Mutating a nanobody against a bacterial helix-turn-helix domain protein

The target is a bacterial helix-turn-helix domain protein.

Target sequence: MGDVLIPLGQRIRDLRIARGWRQIDLAEHSGVHEVHLSLLERGKHEVGVQRLKDIVTALDSSLSEILKGL

Starting nanobody, numbered sequentially along the chain: DVQLVESGGGLVQAGGSLRLSCAASGFSVGSSYMYWGRQAPGKGREWVSGITPSGGLTAYAKSVKGRFTISRDNAKNTLYLQMNNLKPEDTALYYCARMDAETERFDYWGQGTQVTVSS

Here is the predicted structure of the unmutated complex.
């Protein structure tokens, strides 16, 4: 079930867009493949905690910030 | 008719503060992804800060985080950048821009306002 995945993915996409980044830019800075980022942003895929931390760190955010209220 | 007009730049001593404004017309800043960028002489464009249309999520370049604050006033249709503890390396032409969320491309930006920080 992806109840939290949709709002989580939307927050990641919003932060990426607010930085003016394409998905490939986030992939390069996070070390996470573009395919996984695309699925994650659309709420279609779970990622492990370490991979999520790498993504939000590249966005200058944190696990606690991105997951707040989820 | 989309227009972005920056103001508030100037010459300031290191450690000082400035507040930049970006007056928008032809669209609503509150429903758009908005950002500030800068370009120092002889350098490429550098992303500085962005703000999302919903929720007001903000993001900052590491070089300015903790010193700069992006905000907006939807009633005035204006984007702001509060810059504190300015450093000579912050010297640049500062511009605001809008990103189209569907294409994820910048479609409009202003001509910029010059910020010069003397040591």
């Amino acid at each position: 079930m992806g109840d939290v995945l949709i709002p989580l993915g939307q927050r990641i996409r919003d932060l990426r867009i607010a930085r003016g980044w394409r998905q490939i830019d986030l992939a390069e800075h996070s070390g996470v493949h573009e395919v996984h980022l695309s699925l994650l942003e659309r709420g279609k895929h779970e990622v492990g905690v370490q991979r999520l931390k790498d993504i939000v760190t590249a966005l200058d955010s944190s696990l606690s910030e991105i997951l707040k209220g989820l | 008719d989309v227009q972005l007009v920056e103001s508030g730049g100037g010459l300031v001593q290191a450690g000082g503060s400035l507040r930049l404004s970006c007056a928008a017309s032809g669209f609503s800043v509150g429903s758009s992804y908005m950002y500030w960028g800068r370009q120092a002489p002889g350098k490429g464009r550098e992303w500085v800060s962005g703000i999302t249309p919903s929720g007001g999520l903000t993001a900052y370049a590491k070089s300015v985080k903790g010193r700069f604050t992006i905000s907006r006033d939807n009633a005035k249709n204006t984007l702001y950048l509060q810059m504190n503890n300015l450093k000579p390396e912050d010297t640049a032409l500062y511009y605001c821009a809008r990103m189209d969320a569907e294409t994820e491309r910048f479609d409009y930006w202003g001509q910029g306002t010059q910020v010069t920080v003397s040591s």

All structures and binding outcomes here are computed predictions, not assay results.

Scoring of the binder mutations p.Tyr33Ala and p.Gly50Met places their predicted binding below that of the starting nanobody, our initial running best. CDR1 loses an aromatic ring while CDR2 gains a long hydrophobic side chain. Neither binder docks reliably, so contacts cannot explain the drop, and the two mutations cannot be judged separately.

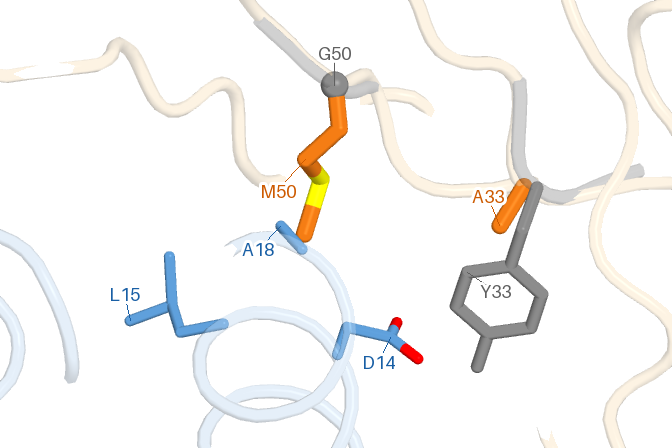
Binder p.Tyr33Ala and p.Gly50Met near target Asp14, Leu15 and Ala18, with the old binder overlaid on the new pose (old side chains gray, new ones orange, target residues blue). In every panel, a dashed line is a polar contact in that particular model; the discussion ignores those that don't recur across predictions.

With p.Tyr33Lys, the binder is predicted to grip the target worse. A flexible, positive side chain replaces the CDR1 phenol. The ring or its hydroxyl may be useful, which would also fit the alanine design, but the docking is too uncertain to tell.

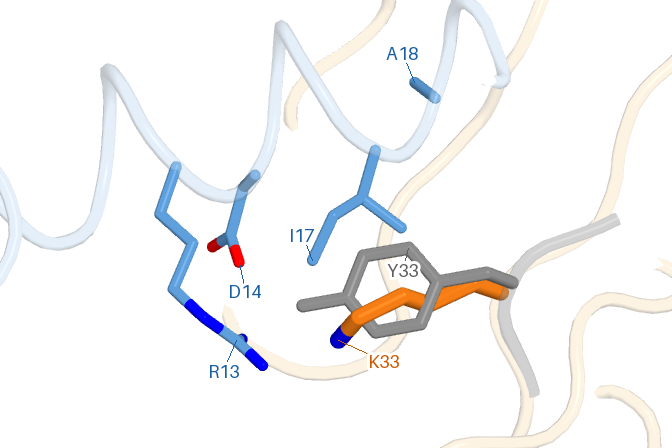
Binder p.Tyr33Lys with target Arg13, Asp14, Ile17 and Ala18.

Predicted affinity for p.Glu104Thr is compromised. This CDR3 position loses its negative charge and becomes shorter and branched. Charge or reach could matter, though there are no dependable contacts to check.

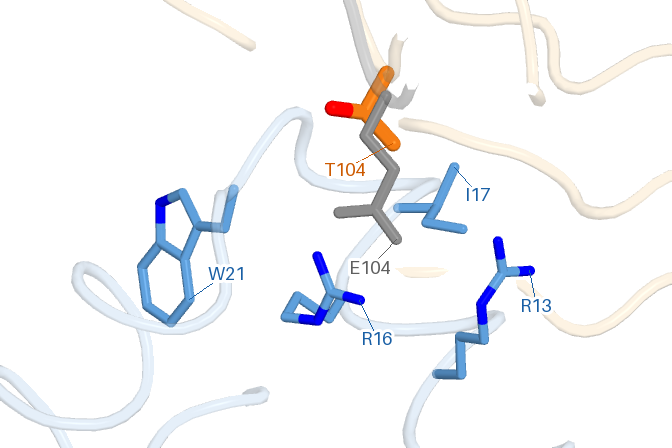
Binder p.Glu104Thr with target Arg13, Arg16, Ile17 and Trp21.

The modelled outcome of p.Ala59Glu is a less stable complex. A methyl group in CDR2 becomes a longer, acidic side chain. Without a settled binding geometry, a cost from bulk or charge is only a guess.

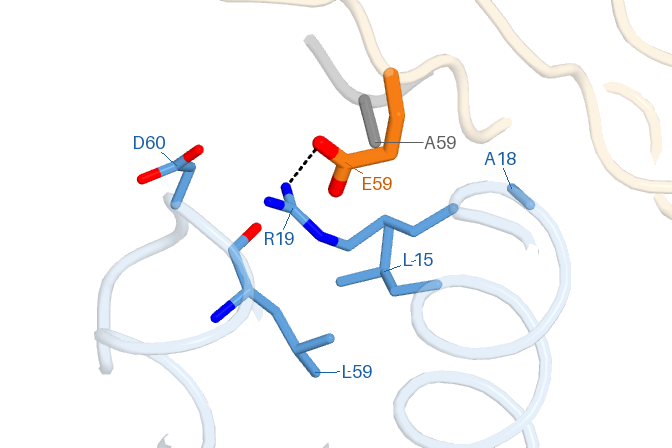
Binder p.Ala59Glu with target Leu15, Ala18, Arg19 and Asp60.

Consider p.Ala101Asp, which is expected to worsen binding. It adds a carboxylate close to the backbone of an already acidic CDR3, next to binder Asp100 and Glu102. That might disturb the loop, but neither complex is defined well enough to show a cause.

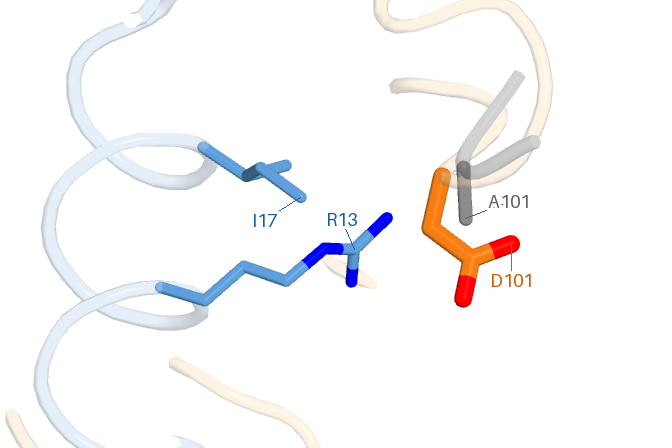
Binder p.Ala101Asp with target Arg13 and Ile17.

Following p.Gly50Leu and p.Glu104Tyr, the complex shows impaired binding in the prediction. CDR2 gains a branched hydrophobic group, and CDR3 trades an acid for an aromatic ring. The binder's placement remains uncertain, and this design alone cannot apportion the loss.

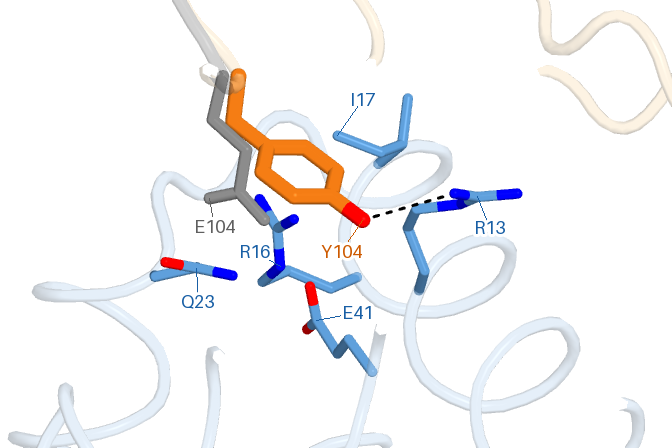
Binder p.Glu104Tyr near target Arg13, Arg16 and Ile17, with the old binder overlaid on the new pose.

Scoring of p.Glu104Tyr alone also places predicted binding below the running best, so the tyrosine is unfavorable even without Leu50. Threonine and tyrosine differ greatly in size but both remove the charge, which suggests that the carboxylate is what counts.

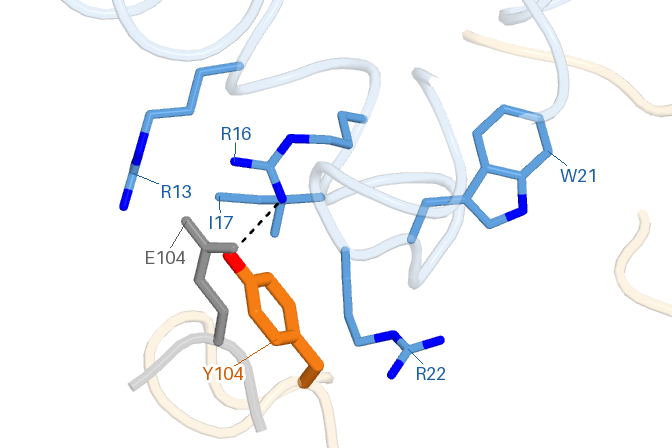
Binder p.Glu104Tyr with target Arg13, Arg16, Ile17 and Trp21.

With p.Tyr33Trp and p.Glu104Val, the modelled grip is weaker. Tryptophan keeps an aromatic face in CDR1 but is larger and lacks the hydroxyl, while valine again removes the CDR3 acid. That lost charge could be explanation enough, so tryptophan's own effect stays unknown.

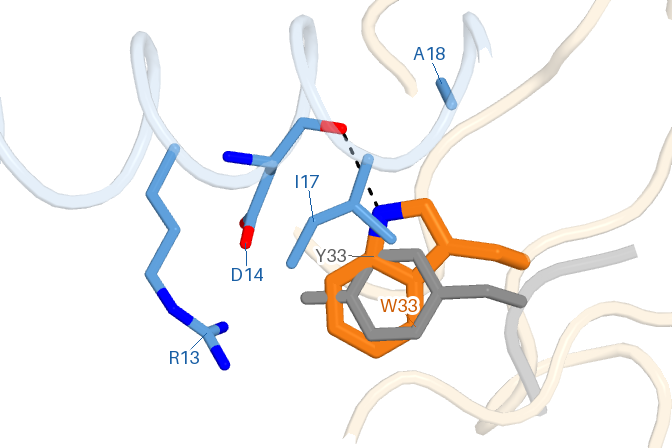
Binder p.Tyr33Trp with target Arg13, Asp14, Ile17 and Ala18.

Computed affinity for p.Thr58Asp is essentially unaltered. This CDR2 position appears to accept an acid in place of a small hydroxyl side chain, as a solvent-facing site might. The mutation is not carried forward.

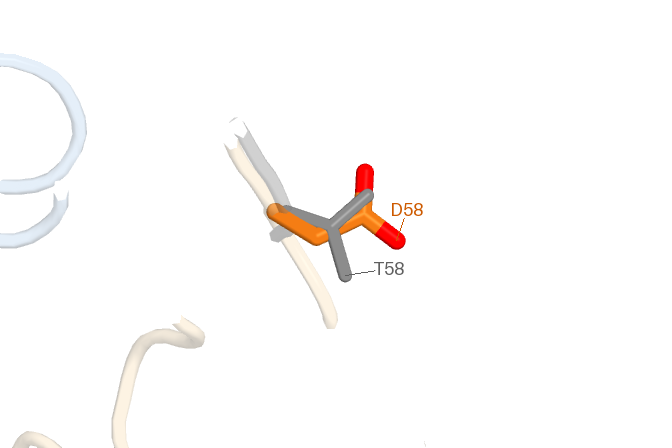
Binder p.Thr58Asp, with no target residue near enough to draw.

The predicted outcome of p.Gly50Leu with p.Leu57Asn is a destabilized complex. CDR2 gains hydrophobic bulk at one position and trades it for a polar amide at another. Each design with a large residue at 50 has fared worse, but always alongside a second mutation and without trustworthy contacts.

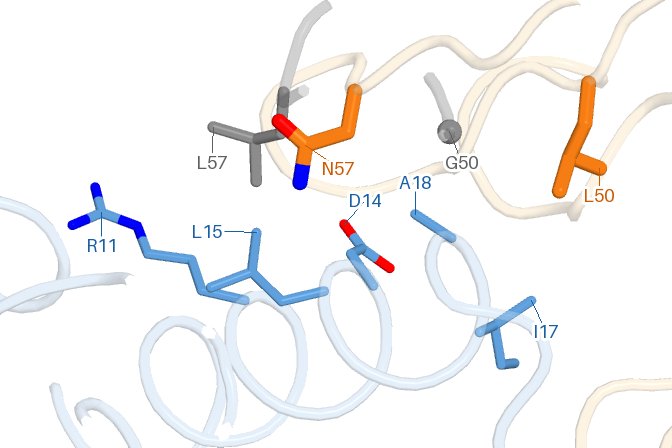
Binder p.Leu57Asn and p.Gly50Leu with target Arg11, Asp14, Leu15 and Ala18.

Consider p.Gly50Ser, which tends to leave computed binding alone. A small polar side chain seems to fit here, so CDR2 does not strictly need the glycine. The starting nanobody remains the running best.

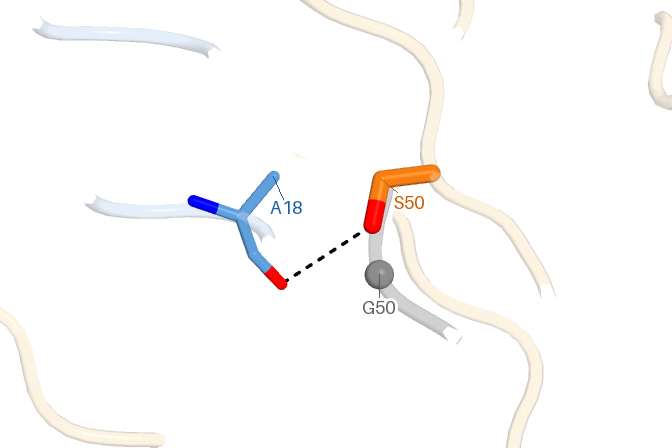
Binder p.Gly50Ser with target Ala18.

Following p.Gly55Tyr and p.Leu57Ile, predicted binding is impaired. The first puts a large ring on a flexible CDR2 position, and the second moves a side-chain branch closer to the backbone. Either could reshape the loop, but the uncertain docking offers no explanation.

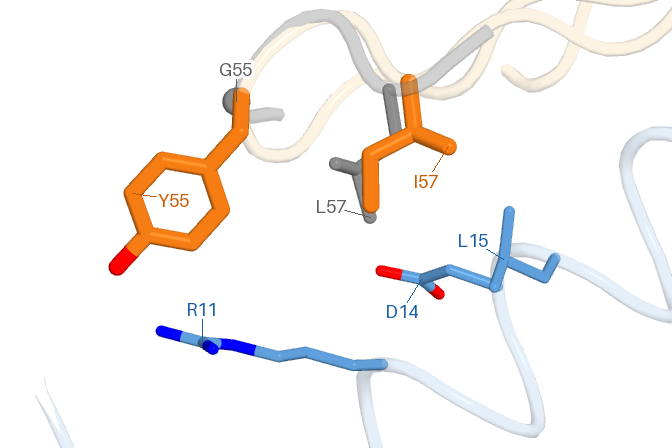
Binder p.Leu57Ile and p.Gly55Tyr with target Arg11, Asp14 and Leu15.

Scoring of p.Thr52Ser places its predicted binding far above the running best. The nanobody now adopts a credible position on the target, with Ser52 in CDR2 resting against Asp14 on a target helix. Serine keeps threonine's hydroxyl and drops its methyl group, so a plausible reading is that the methyl crowds this close approach or constrains the loop. There are no reliable Thr52 contacts to compare, so that remains an inference. This design becomes the running best, and Ser52 is carried forward.

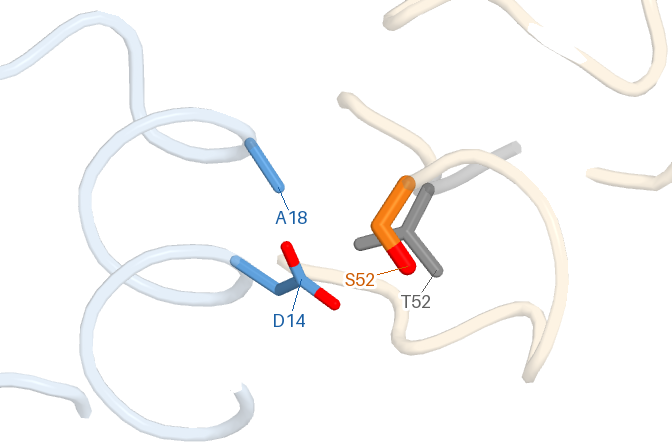
Binder p.Thr52Ser with target Asp14 and Ala18.

With p.Met99Thr, the binder is expected to hold the target less well. Met99 in CDR3 only grazes target Ile17 and Gly20, whereas threonine settles against Ile17. However, binder Tyr35 loses both its hydrogen bond to the Ile17 backbone and its packing against target Ile17 and Ala18. The closer contact at 99 probably fails to repay those losses, which shows why a mutation's neighbors need checking too. Met99 stays.

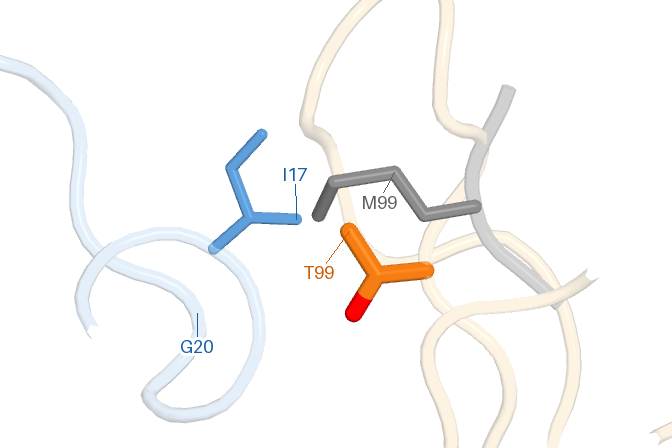
Binder p.Met99Thr with target Ile17 and Gly20.

Predicted affinity for p.Ser52Asp is severely compromised. Serine lies against target Asp14, and with aspartate the binder no longer docks convincingly. Repulsion between two carboxylates is a likely cause. Taken with the threonine result, this suggests a position that wants something both very small and uncharged.

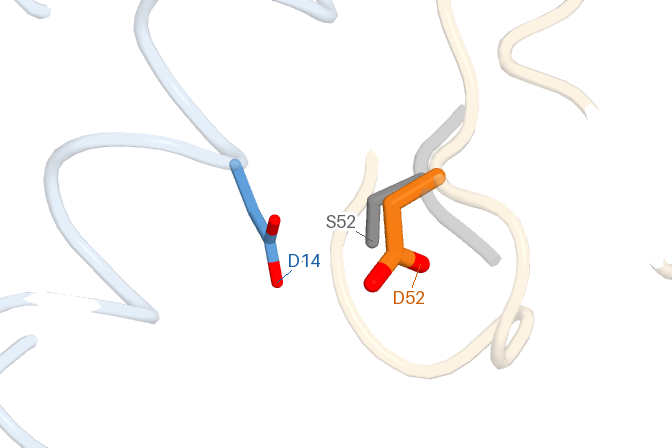
Binder p.Ser52Asp with target Asp14.

The computed outcome of p.Gly50Ala with p.Leu57Tyr is a greatly destabilized complex. In the running best, binder Gly50 just brushes target Ala18, and binder Leu57 lies across target Arg11 and Leu15. After the mutations, no dependable arrangement remains. Both enlarge CDR2 residues facing the helix, so crowding is plausible, though either could be responsible.

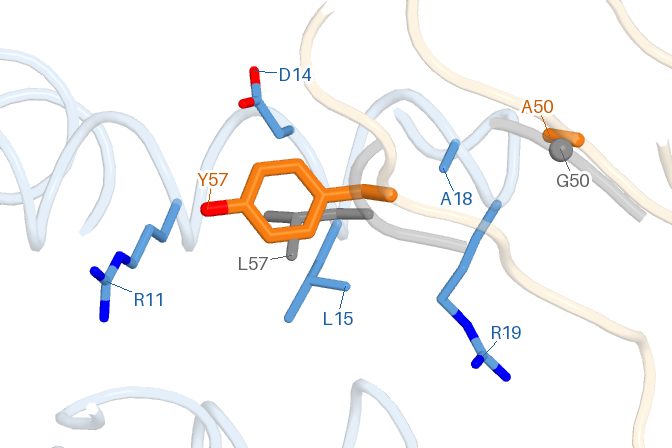
Binder p.Leu57Tyr and p.Gly50Ala with target Arg11, Asp14, Leu15 and Ala18.

Consider p.Leu57Ala, which leaves predicted binding about where it is. Leucine contacts target Arg11 and Leu15, while alanine contacts Asp14 and Leu15. Elsewhere, the binder's framework Trp47 loses a hydrogen bond to the backbone of target Ala18. The interface seems able to adjust around a smaller nonpolar group at little net cost. With no gain, the running best keeps Leu57.

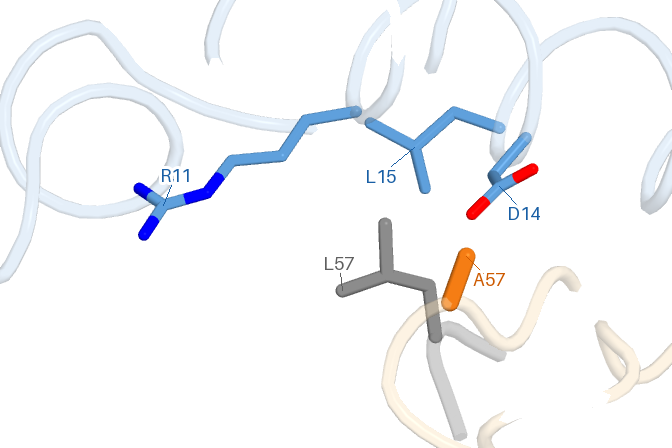
Binder p.Leu57Ala with target Arg11, Asp14 and Leu15.

Following p.Gly55Glu and p.Glu102Asp, the complex shows greatly improved predicted binding. Gly55 in CDR2 has no consistent target contact, but glutamate lies against target Arg11 and forms a salt bridge with it. It also comes near the negative charge of target Asp14, apparently at a tolerable cost. Position 102 in CDR3 makes no lasting contact as either acid. The salt bridge is the most visible explanation, but neither mutation is tested alone, and the shorter Asp102 could act through loop shape. Both join the running best.

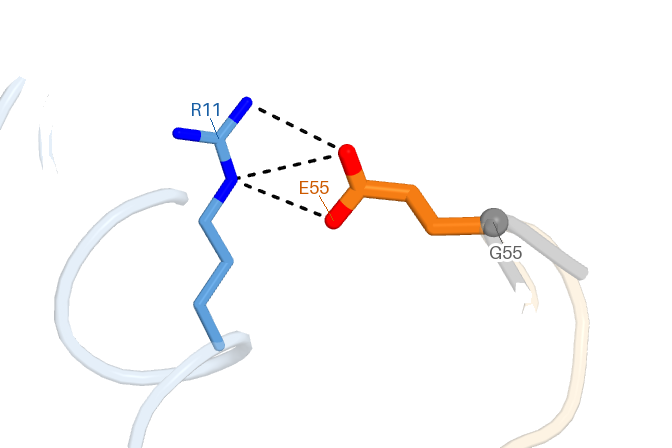
Binder p.Gly55Glu with target Arg11.

Scoring of p.Glu55Asp with p.Ala59Asp places predicted binding far below the running best. Beforehand, binder Glu55 pairs with target Arg11, and binder Ala59 nestles against target Ala18 and Arg19. Afterwards, the binder has no reliable placement. The shorter Asp55 may reach the arginine poorly, while Asp59 puts a charge where a methyl group was packed. Glutamate at 59 is also unfavorable, which supports the second idea without ruling out the first. Neither mutation is kept.

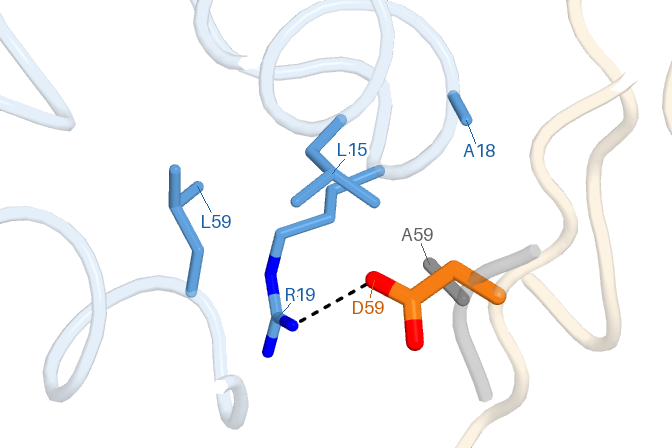
Binder p.Ala59Asp with target Leu15, Ala18, Arg19 and Leu59.

The best design overall carries p.Thr52Ser, p.Gly55Glu and p.Glu102Asp. It is predicted to bind far better than the start, and its interface is modelled with moderate confidence.

Final sequence: DVQLVESGGGLVQAGGSLRLSCAASGFSVGSSYMYWGRQAPGKGREWVSGISPSEGLTAYAKSVKGRFTISRDNAKNTLYLQMNNLKPEDTALYYCARMDADTERFDYWGQGTQVTVSS

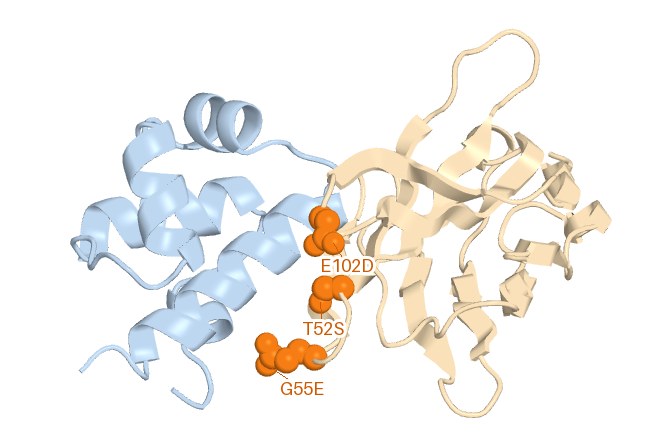
The whole final complex, with the target pale blue, the binder pale orange, and the side chains from p.Thr52Ser, p.Gly55Glu and p.Glu102Asp as orange spheres.

The predictions favor a binder that meets the arginines of the target helix with long acidic side chains. Binder Glu55 pairs with target Arg11, and binder Glu104 bridges target Arg13 and Arg16 while touching Ile17. The charges are reversed at framework Lys65, which pairs with Asp60 in a target loop.

Aromatic residues supply much of the modelled packing. Binder Tyr33 hydrogen-bonds to target Arg13 and Asp14 and lies against Asp14 and Ile17. Binder Tyr35 covers target Ile17 and Ala18 and hydrogen-bonds to the Ile17 backbone, while framework Trp47 rests on target Arg19.

Elsewhere on the binder, the predictions favor compact, uncharged residues: serine at 52, glycine or serine at 50, leucine or alanine at 57, and alanine at both 59 and 101, the latter hydrogen-bonding through its backbone to target Arg13. They argue against threonine at 52 or 99, lysine at 33 and removing the acid at 104. Bulk at 50 and a ring at 57 are also suspect, though seen only in paired mutations. Despite all those arginines, acids at binder positions 52, 59 and 101 lower predicted binding, so negative charge is favored where it can reach an arginine without intruding on the close packing.